The target is a DUF4649 domain-containing protein from Streptococcus; the sequence may be one domain of it.

Target sequence: MLEITYLDAGKREQVVIFDTYNEFVRSEQACWHDIHDYFKALKVVYNGHDLNFQGPYGDIYQFLLKLALTQFEA

Starting nanobody, with residues numbered straight along the chain: QVQLQESGGGLVQAGESLRLSCAASGGTSSVRSYGWFRQAPGKEREFVASISWSGGRRYAMDFVKGRFTISRDNSKNTLYLQMNSLKPEDTAVYYCAARDASGIVNVAEYWAYWGQGTQVTVSS

Modelled complex:
Amino acid sequence: MLEITYLDAGKREQVVIFDTYNEFVRSEQACWHDIHDYFKALKVVYNGHDLNFQGPYGDIYQFLLKLALTQFEA
Amino acid sequence: QVQLQESGGGLVQAGESLRLSCAASGGTSSVRSYGWFRQAPGKEREFVASISWSGGRRYAMDFVKGRFTISRDNSKNTLYLQMNSLKPEDTAVYYCAARDASGIVNVAEYWAYWGQGTQVTVSS
Repeated sequence: MLEITYLDAGKREQVVIFDTYNEFVRSEQACWHDIHDYFKALKVVYNGHDLNFQGPYGDIYQFLLKLALTQFEA
Repeated sequence: QVQLQESGGGLVQAGESLRLSCAASGGTSSVRSYGWFRQAPGKEREFVASISWSGGRRYAMDFVKGRFTISRDNSKNTLYLQMNSLKPEDTAVYYCAARDASGIVNVAEYWAYWGQGTQVTVSS
């Protein structure tokens, strides 16, 4: 389960929850524009683990790819 | 083309729970996501929560995080909003909505189909 907390255009906090990492990947590849890439992500939690990410929402996918490439231990 | 019908609103006391339902019918095969919005007297319509057509992606405003849960029963074309730990500030007309196009999830303009609304009143 991937949970992302971010600020919308009005600087209100929203949470998006993906049941799986693959559901997140599908949303990024489909270009659905549900969340603007420039919205600020405050926290990214994967399977209960805070990944300590802060930055533009559009940077999350590349960040997670680097974790998978660096032998993310379960 | 998509028709939405809310039910389950009513009067409750603070701290109680209420479950809203929304029946979807018509051309629902084009729906990308379903959602709930609410409008309190004198305020703009406000996004509450949404769920993707597949159910694998959910959104919520932080002010309802941990209290409200959106869900969907695919076999019944029914959307639910489980509202726990209700507060007087949750008093509003709750609208079921559906969208068939892309756009920012919490912007009501991108949602093409709307129910008539159901009143939720939370007394202290």

Every structure here is computed, and each gain or loss in binding is predicted rather than measured.

Q: What happens with R32→Y/V105→K, one mutation in CDR1 and one in CDR3?

A: This design is predicted to bind much more weakly, so the starting nanobody remains the best design so far. There, the binder's R32 lies against the target's W32, and the backbone of V105 hydrogen-bonds to the backbone of the target's D34. The model doesn't settle on a position for either new side chain, so the contacts don't explain the size of the loss.

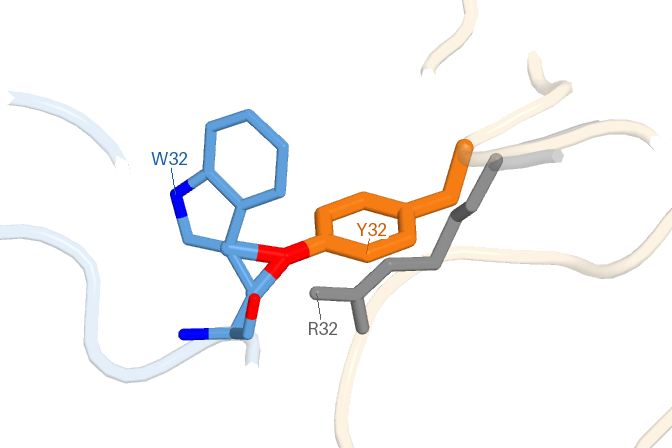
Close-up of R32→Y, with the old side chain in gray, the new one in orange and the target's W32 in blue. The close-ups each come from a single predicted structure, whose polar contacts are dashed; the text follows the consensus of the predictions, so the two can differ.

Q: How does R57→S/N106→F change the picture, in CDR2 and CDR3?

A: It scores below the best design so far in the predictions and is not kept. R57 packs on the target's F18 and forms a salt bridge with D34, while N106 hydrogen-bonds to D8 and Q14. Neither replacement is placed with confidence. A likely factor is that serine is short and uncharged, so it can't replace the salt bridge, though the two mutations can't be separated.

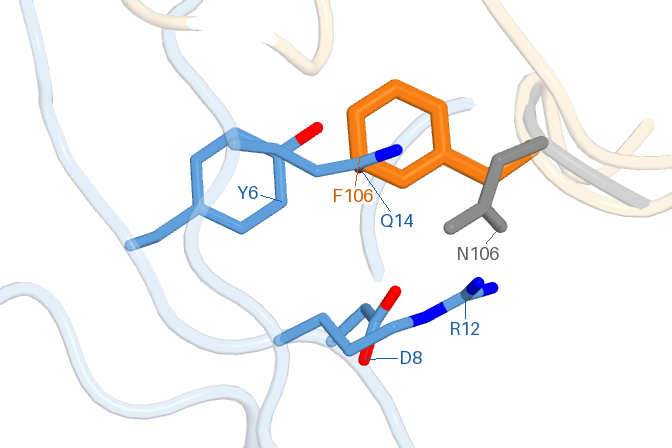
N106→F, laid onto the earlier design's pose, near the target's D8, R12 and Q14.

Q: What if CDR2 alone is altered, with S54→N/R57→I?

A: The design is expected to reduce affinity, and the best design so far stands. S54 makes only slight contact with the target's E23, whereas R57 holds both F18 and D34. The positions of N54 and I57 are uncertain. Isoleucine could still offer a greasy surface to F18, but it has no charge for D34, which may be part of the cost.

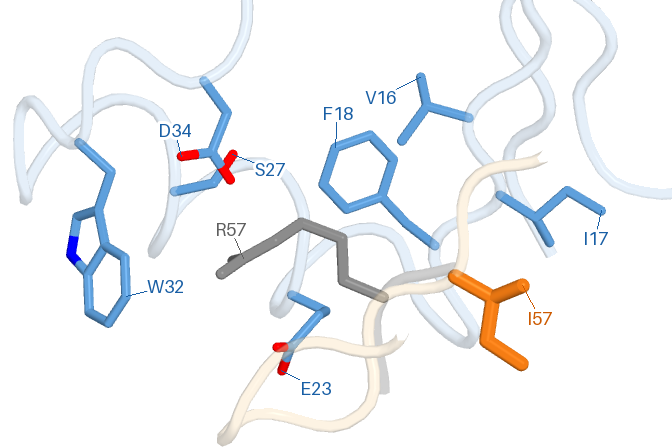
R57→I, laid onto the earlier design's pose, near the target's F18, W32 and D34.

Q: And R57→I/A101→G, which pairs the same isoleucine with a mutation in CDR3?

A: Again, predicted binding is weaker, and the design is dropped. A101 has no lasting contact with the target, so R57 is the residue with more to lose. I57 has now appeared with two different partners, and both designs fall short. That fits a need for positive charge facing D34, but doesn't prove it, and the model is unsure of both new residues.

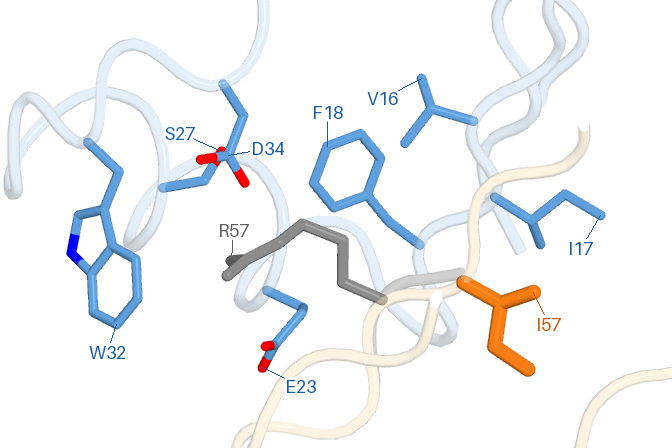
R57→I from the design that also carries A101→G, laid onto the earlier pose near the target's F18, W32 and D34.

Q: What does R32→Y/S54→N do, joining CDR1 and CDR2 mutations that have each been tried with other partners?

A: It is predicted to bind more tightly and becomes the best design so far. Y32 packs on the target's W32 and D34 and hydrogen-bonds to D34, while N54 hydrogen-bonds to E23. Elsewhere, V105 loses its backbone bond to D34 and N106 its contacts with Q14, but G103 gains a backbone hydrogen bond to D34 and S102 bonds to the backbone of H33. Tyrosine probably suits this spot because it is both aromatic and able to hydrogen-bond, but the gain belongs to the pair.

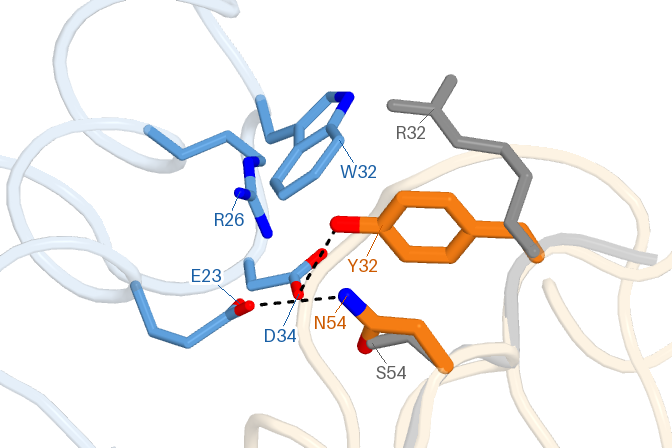
R32→Y and S54→N near the target's E23, W32 and D34.

Q: Can the CDR2 glycines be replaced, as in G55→E/G56→H?

A: This design scores far below the best design so far, by prediction, and is set aside. G55 sits at the edge of contact with the target's D19, and G56 pairs with D19 backbone to backbone. Neither new side chain has a dependable position. One plausible problem is E55, which brings negative charge to a patch that already holds D19 and E23.

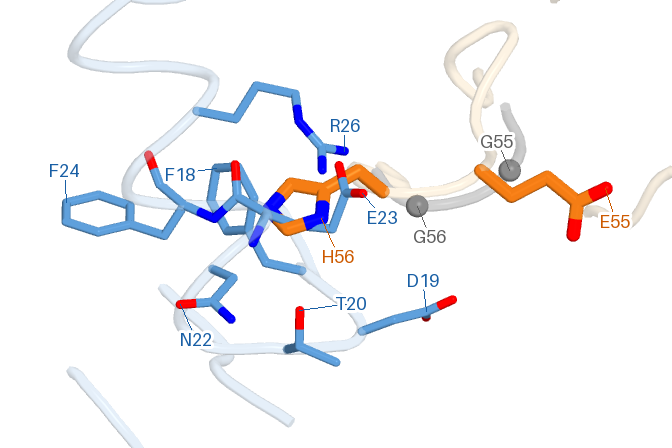
G55→E and G56→H, laid onto the earlier design's pose, near the target's D19, E23 and R26.

Q: What if G56→H comes instead with a CDR3 mutation, as G56→H/N106→E?

A: Predicted affinity drops sharply, and the best design so far is unchanged. At this stage N106 hydrogen-bonds to the target's D8. Glutamate would put an acid beside that acid, a likely source of repulsion. The model is not sure where H56 or E106 sits, so how much each contributes stays open.

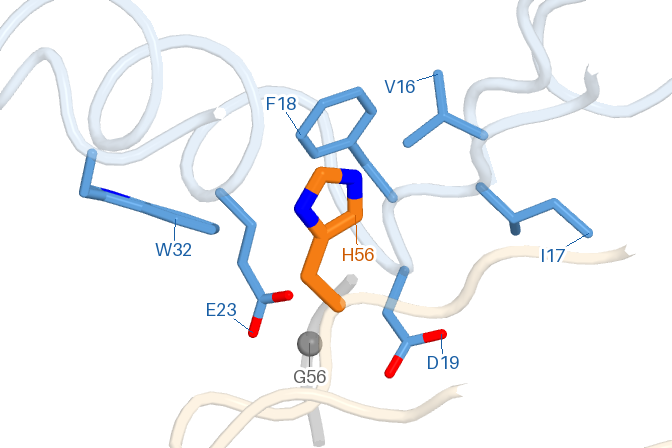
G56→H near the target's F18, D19 and E23.

Q: How does the interface take R58→N/G103→S, in CDR2 and CDR3?

A: Badly: the design is expected to reduce affinity by a large margin, and it goes no further. R58 forms a salt bridge with the target's D19, and its backbone pairs with that of I17. G103 offers a backbone hydrogen bond to D34. Asparagine carries no charge, so it can't restore the salt bridge, which may explain some of the loss. The new contacts themselves are unclear.

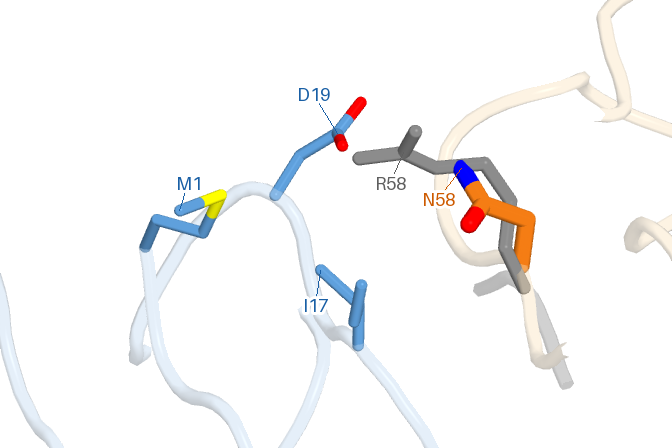
R58→N, laid onto the earlier design's pose, near the target's M1, I17 and D19.

Q: Would an aromatic residue serve at position 57, in R57→Y/S102→N?

A: Much weaker binding is predicted, so this design is not carried forward. R57 now packs on the target's F18 and W32 as well as bridging to D34. In CDR3, S102 touches W32 and hydrogen-bonds to the backbone of H33. Tyrosine could in principle stack on the aromatic neighbors, but it lacks arginine's charge, perhaps the more important feature here. Neither new residue is placed reliably.

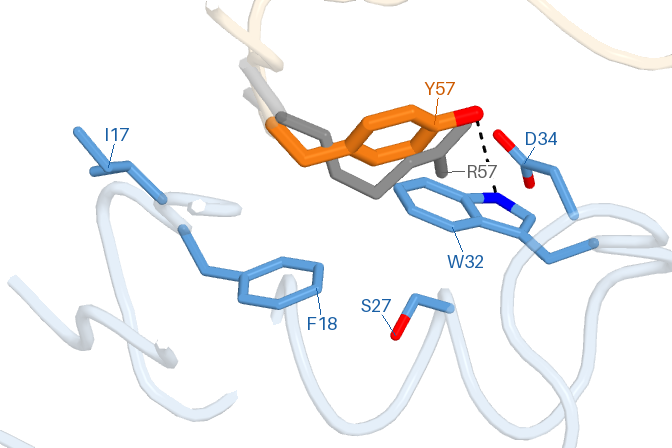
R57→Y near the target's F18, W32 and D34.

Q: What about Y59→I/I104→Y, which takes a tyrosine out of CDR2 and puts one into CDR3?

A: This design scores far above its predecessor in predicted binding and is the new best design so far. I59 gives up Y59's hydrogen bond to the target's D34 but still packs on V16 and I35. Y104 keeps its hold on H36 and F39, and adds contacts with D8 and A9, including hydrogen bonds to both. Its backbone also pairs with H33. Isoleucine probably fits the greasy V16 and I35 well, but nothing here separates the two mutations.

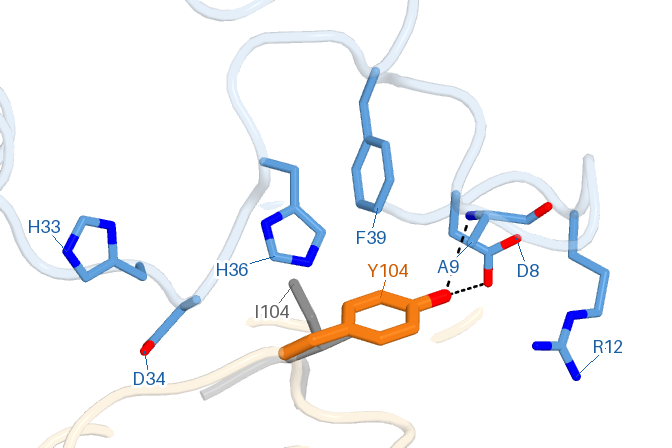
I104→Y near the target's D8, A9, H36 and F39.

Q: Do those tyrosines need their polar ends? Consider Y32→I/Y104→F, in CDR1 and CDR3.

A: The predictions put this design below the best so far, which is retained. I32 has no steady contact with the target, where Y32 had held W32 and D34. F104 still packs on H36 and F39 but loses D8, A9 and the backbone bond to H33. The backbone bond from G103 to D34 goes too. Neither new side chain can hydrogen-bond, which likely accounts for some of the loss.

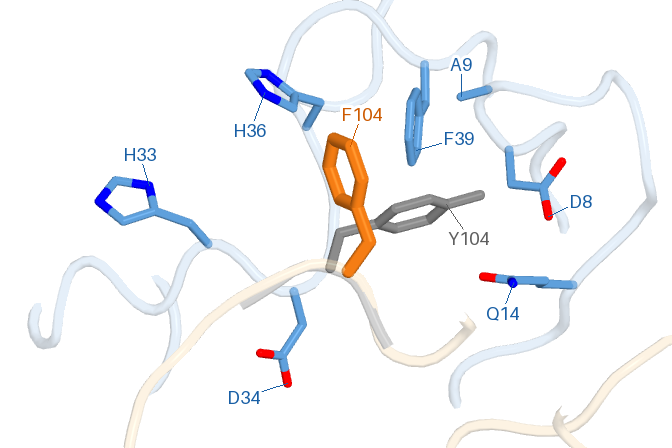
Y104→F near the target's D8, A9, H36 and F39.

Q: What does G56→H/Y104→I do, bringing histidine back to CDR2 and returning position 104 to its starting residue?

A: It is predicted to enhance affinity and takes over as the best design so far. H56 keeps the backbone pairing with the target's D19, adds a hydrogen bond to that residue, and packs on D19 and E23. I104 holds H36 and F39 but gives up the contacts with D8, A9 and H33. Histidine's polar ring plausibly suits this acidic patch. Two earlier designs with H56 did much worse, though, so its value may depend on what accompanies it.

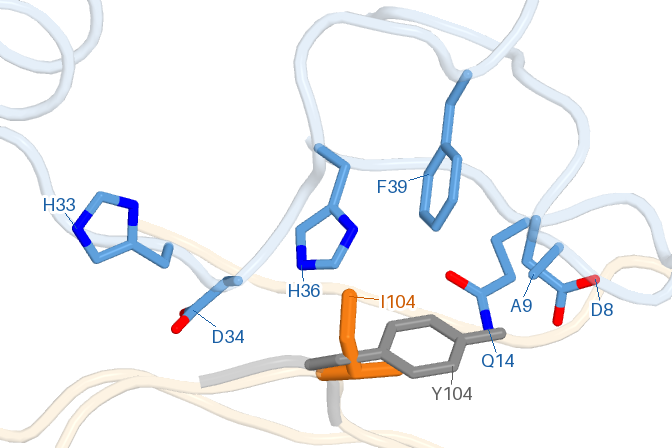
Y104→I near the target's D8, A9, H36 and F39.

Q: How does G55→Y/N106→D fare, in CDR2 and CDR3?

A: Binding is predicted to be weaker, and the design is not adopted. Y55 gains little, still only grazing the target's D19. D106 forms a salt bridge with R12 and a hydrogen bond to Q14, but loses N106's bond to D8 and now sits near that residue with the same charge. That repulsion may outweigh the new salt bridge.

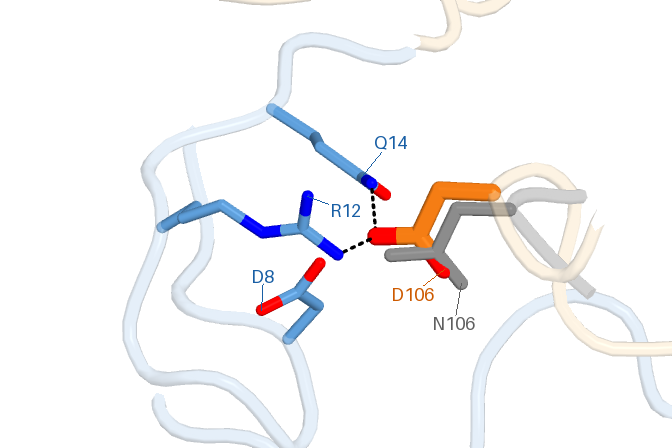
N106→D near the target's D8, R12 and Q14.

Q: Can lysine stand in for arginine in R57→K/R58→F, both in CDR2?

A: Not in this pairing: the design scores far lower in the predictions and is rejected. Neither K57 nor F58 keeps a steady contact with the target, so the salt bridges to D34 and D19 both vanish. I59 also loses I35, and S102 its bond to H33. Phenylalanine can't form a salt bridge, a probable part of the loss, but the design can't show whether lysine alone would be tolerated.

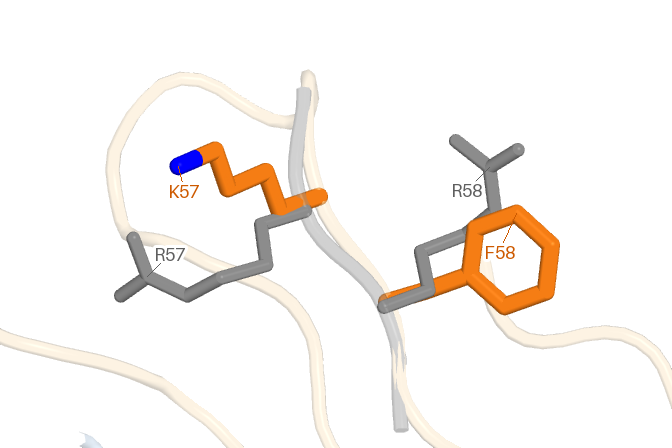
R57→K and R58→F, with the old binder laid onto the new pose and no target residues drawn.

Q: What follows from two small CDR3 mutations, S102→T/N106→V?

A: A large drop in predicted affinity, so the best design so far holds its place. S102 packs on the target's W32 and bonds to the backbone of H33; N106 hydrogen-bonds to D8. Valine's side chain can't form that bond, which may matter. Threonine keeps a hydroxyl, yet neither residue settles into a clear position, so its effect is unknown.

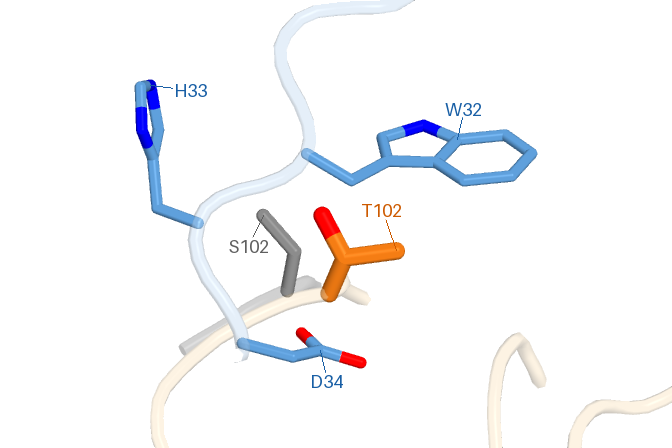
S102→T, laid onto the earlier design's pose, near the target's W32, H33 and D34.

Q: Next come two neighbors of D34: what does Y32→W/R99→E do, in CDR1 and CDR3?

A: The design is expected to bind far more weakly and is discarded. Y32 packs on the target's W32 and D34 and hydrogen-bonds to D34, while R99 forms a salt bridge with D34. Glutamate swaps that attraction for likely repulsion. The new positions are uncertain, and the effect of tryptophan can't be judged separately.

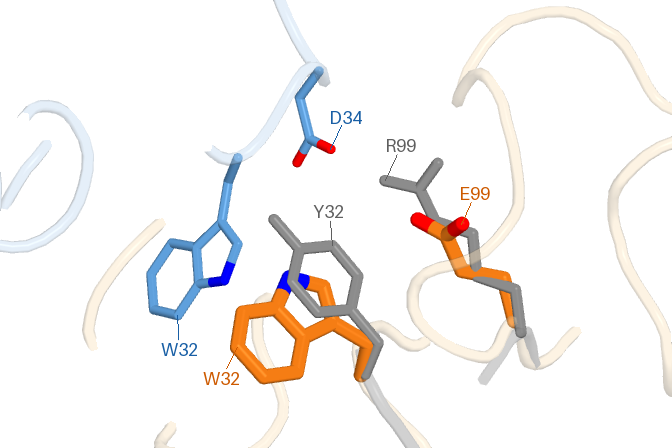
Y32→W and R99→E, laid onto the earlier design's pose, near the target's W32 and D34.

Q: Would a full positive charge do better at position 56, in H56→R/G103→Y?

A: This one falls far below the best design so far in predicted binding and is not kept. R56 gains a salt bridge with the target's E23, but comes close to the like-charged R26 and loses the histidine's own hydrogen bond to D19. In CDR3, Y103 only brushes H33 and D34, without the glycine's backbone bond. Y32 loses D34 and I104 loses F39 as well. A bulky residue in place of glycine may disturb the loop, though the design doesn't isolate that.

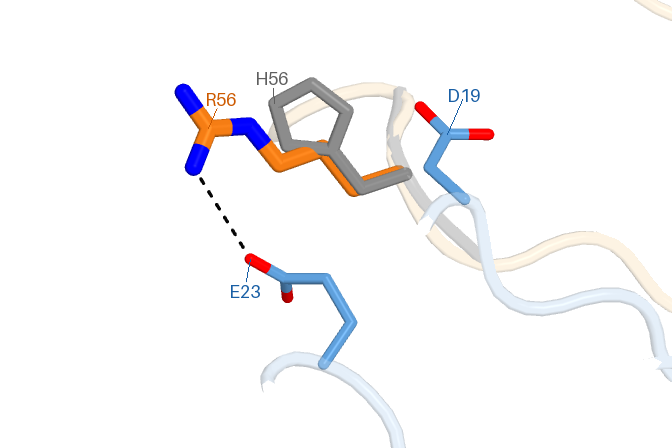
H56→R near the target's D19 and E23.

Q: And N54→Y/G103→K, in CDR2 and CDR3?

A: Predicted binding is much weaker, leaving the best design so far in place. N54 now has only light contact with the target's E23 and R26, while G103 still makes its backbone bond to D34. Lysine's charge should suit D34, so charge doesn't explain the result. With neither side chain placed confidently, the cause stays open.

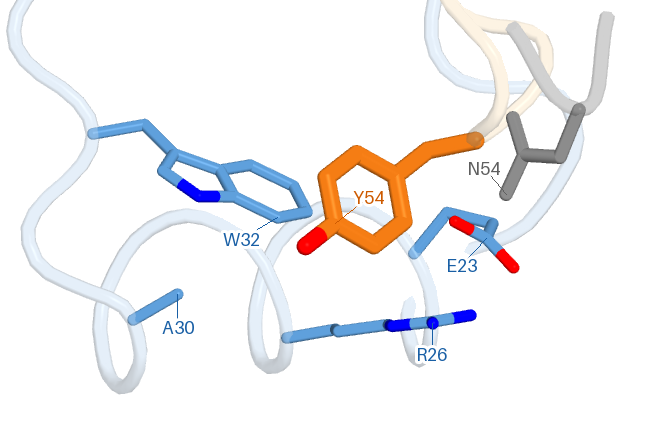
N54→Y, laid onto the earlier design's pose, near the target's E23, R26 and W32.

The overall best is the G56→H/Y104→I design, predicted to bind far more tightly than the starting nanobody. It differs from the start by R32→Y, S54→N, G56→H and Y59→I, with position 104 back to isoleucine.

Final sequence: QVQLQESGGGLVQAGESLRLSCAASGGTSSVYSYGWFRQAPGKEREFVASISWNGHRRIAMDFVKGRFTISRDNSKNTLYLQMNSLKPEDTAVYYCAARDASGIVNVAEYWAYWGQGTQVTVSS

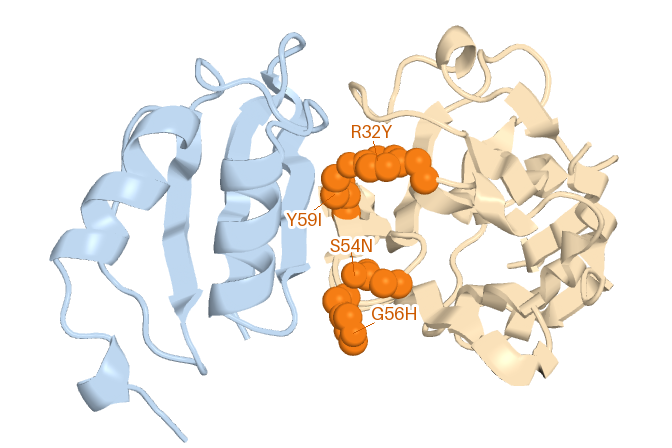
The whole final complex, with the target in pale blue, the binder in pale orange and the side chains that differ from the start as orange spheres.

So what does this target want from a binder? Above all, the predictions favor positive charge facing its acids. R57 and R99 both bridge to D34, and R58 bridges to D19. Every design that replaces one of them scores worse, although always alongside another mutation. At position 57, serine, isoleucine, tyrosine and lysine all appear in losing designs.

Around that core, position 32 favors tyrosine, which can both pack on W32 and hydrogen-bond to D34; its one early failure came with V105→K. Position 59 favors a greasy side chain against V16 and I35. Position 104 works with isoleucine against H36 and F39, and tyrosine there also featured in a strong gain. Histidine at 56 looks useful beside D19, but only in one of its three pairings.

In CDR3, the safest course is to keep S102, G103 and N106. No replacement at these positions appears in an improved design, though none was tested alone. It also seems wise to avoid adding acids near D8, D19 or D34. Finally, the backbone pairing of G56 or H56, R58, A60 and D62 with the target's D19, I17, V15 and E13 runs through the best design, so mutations in this stretch should leave the backbone's path undisturbed.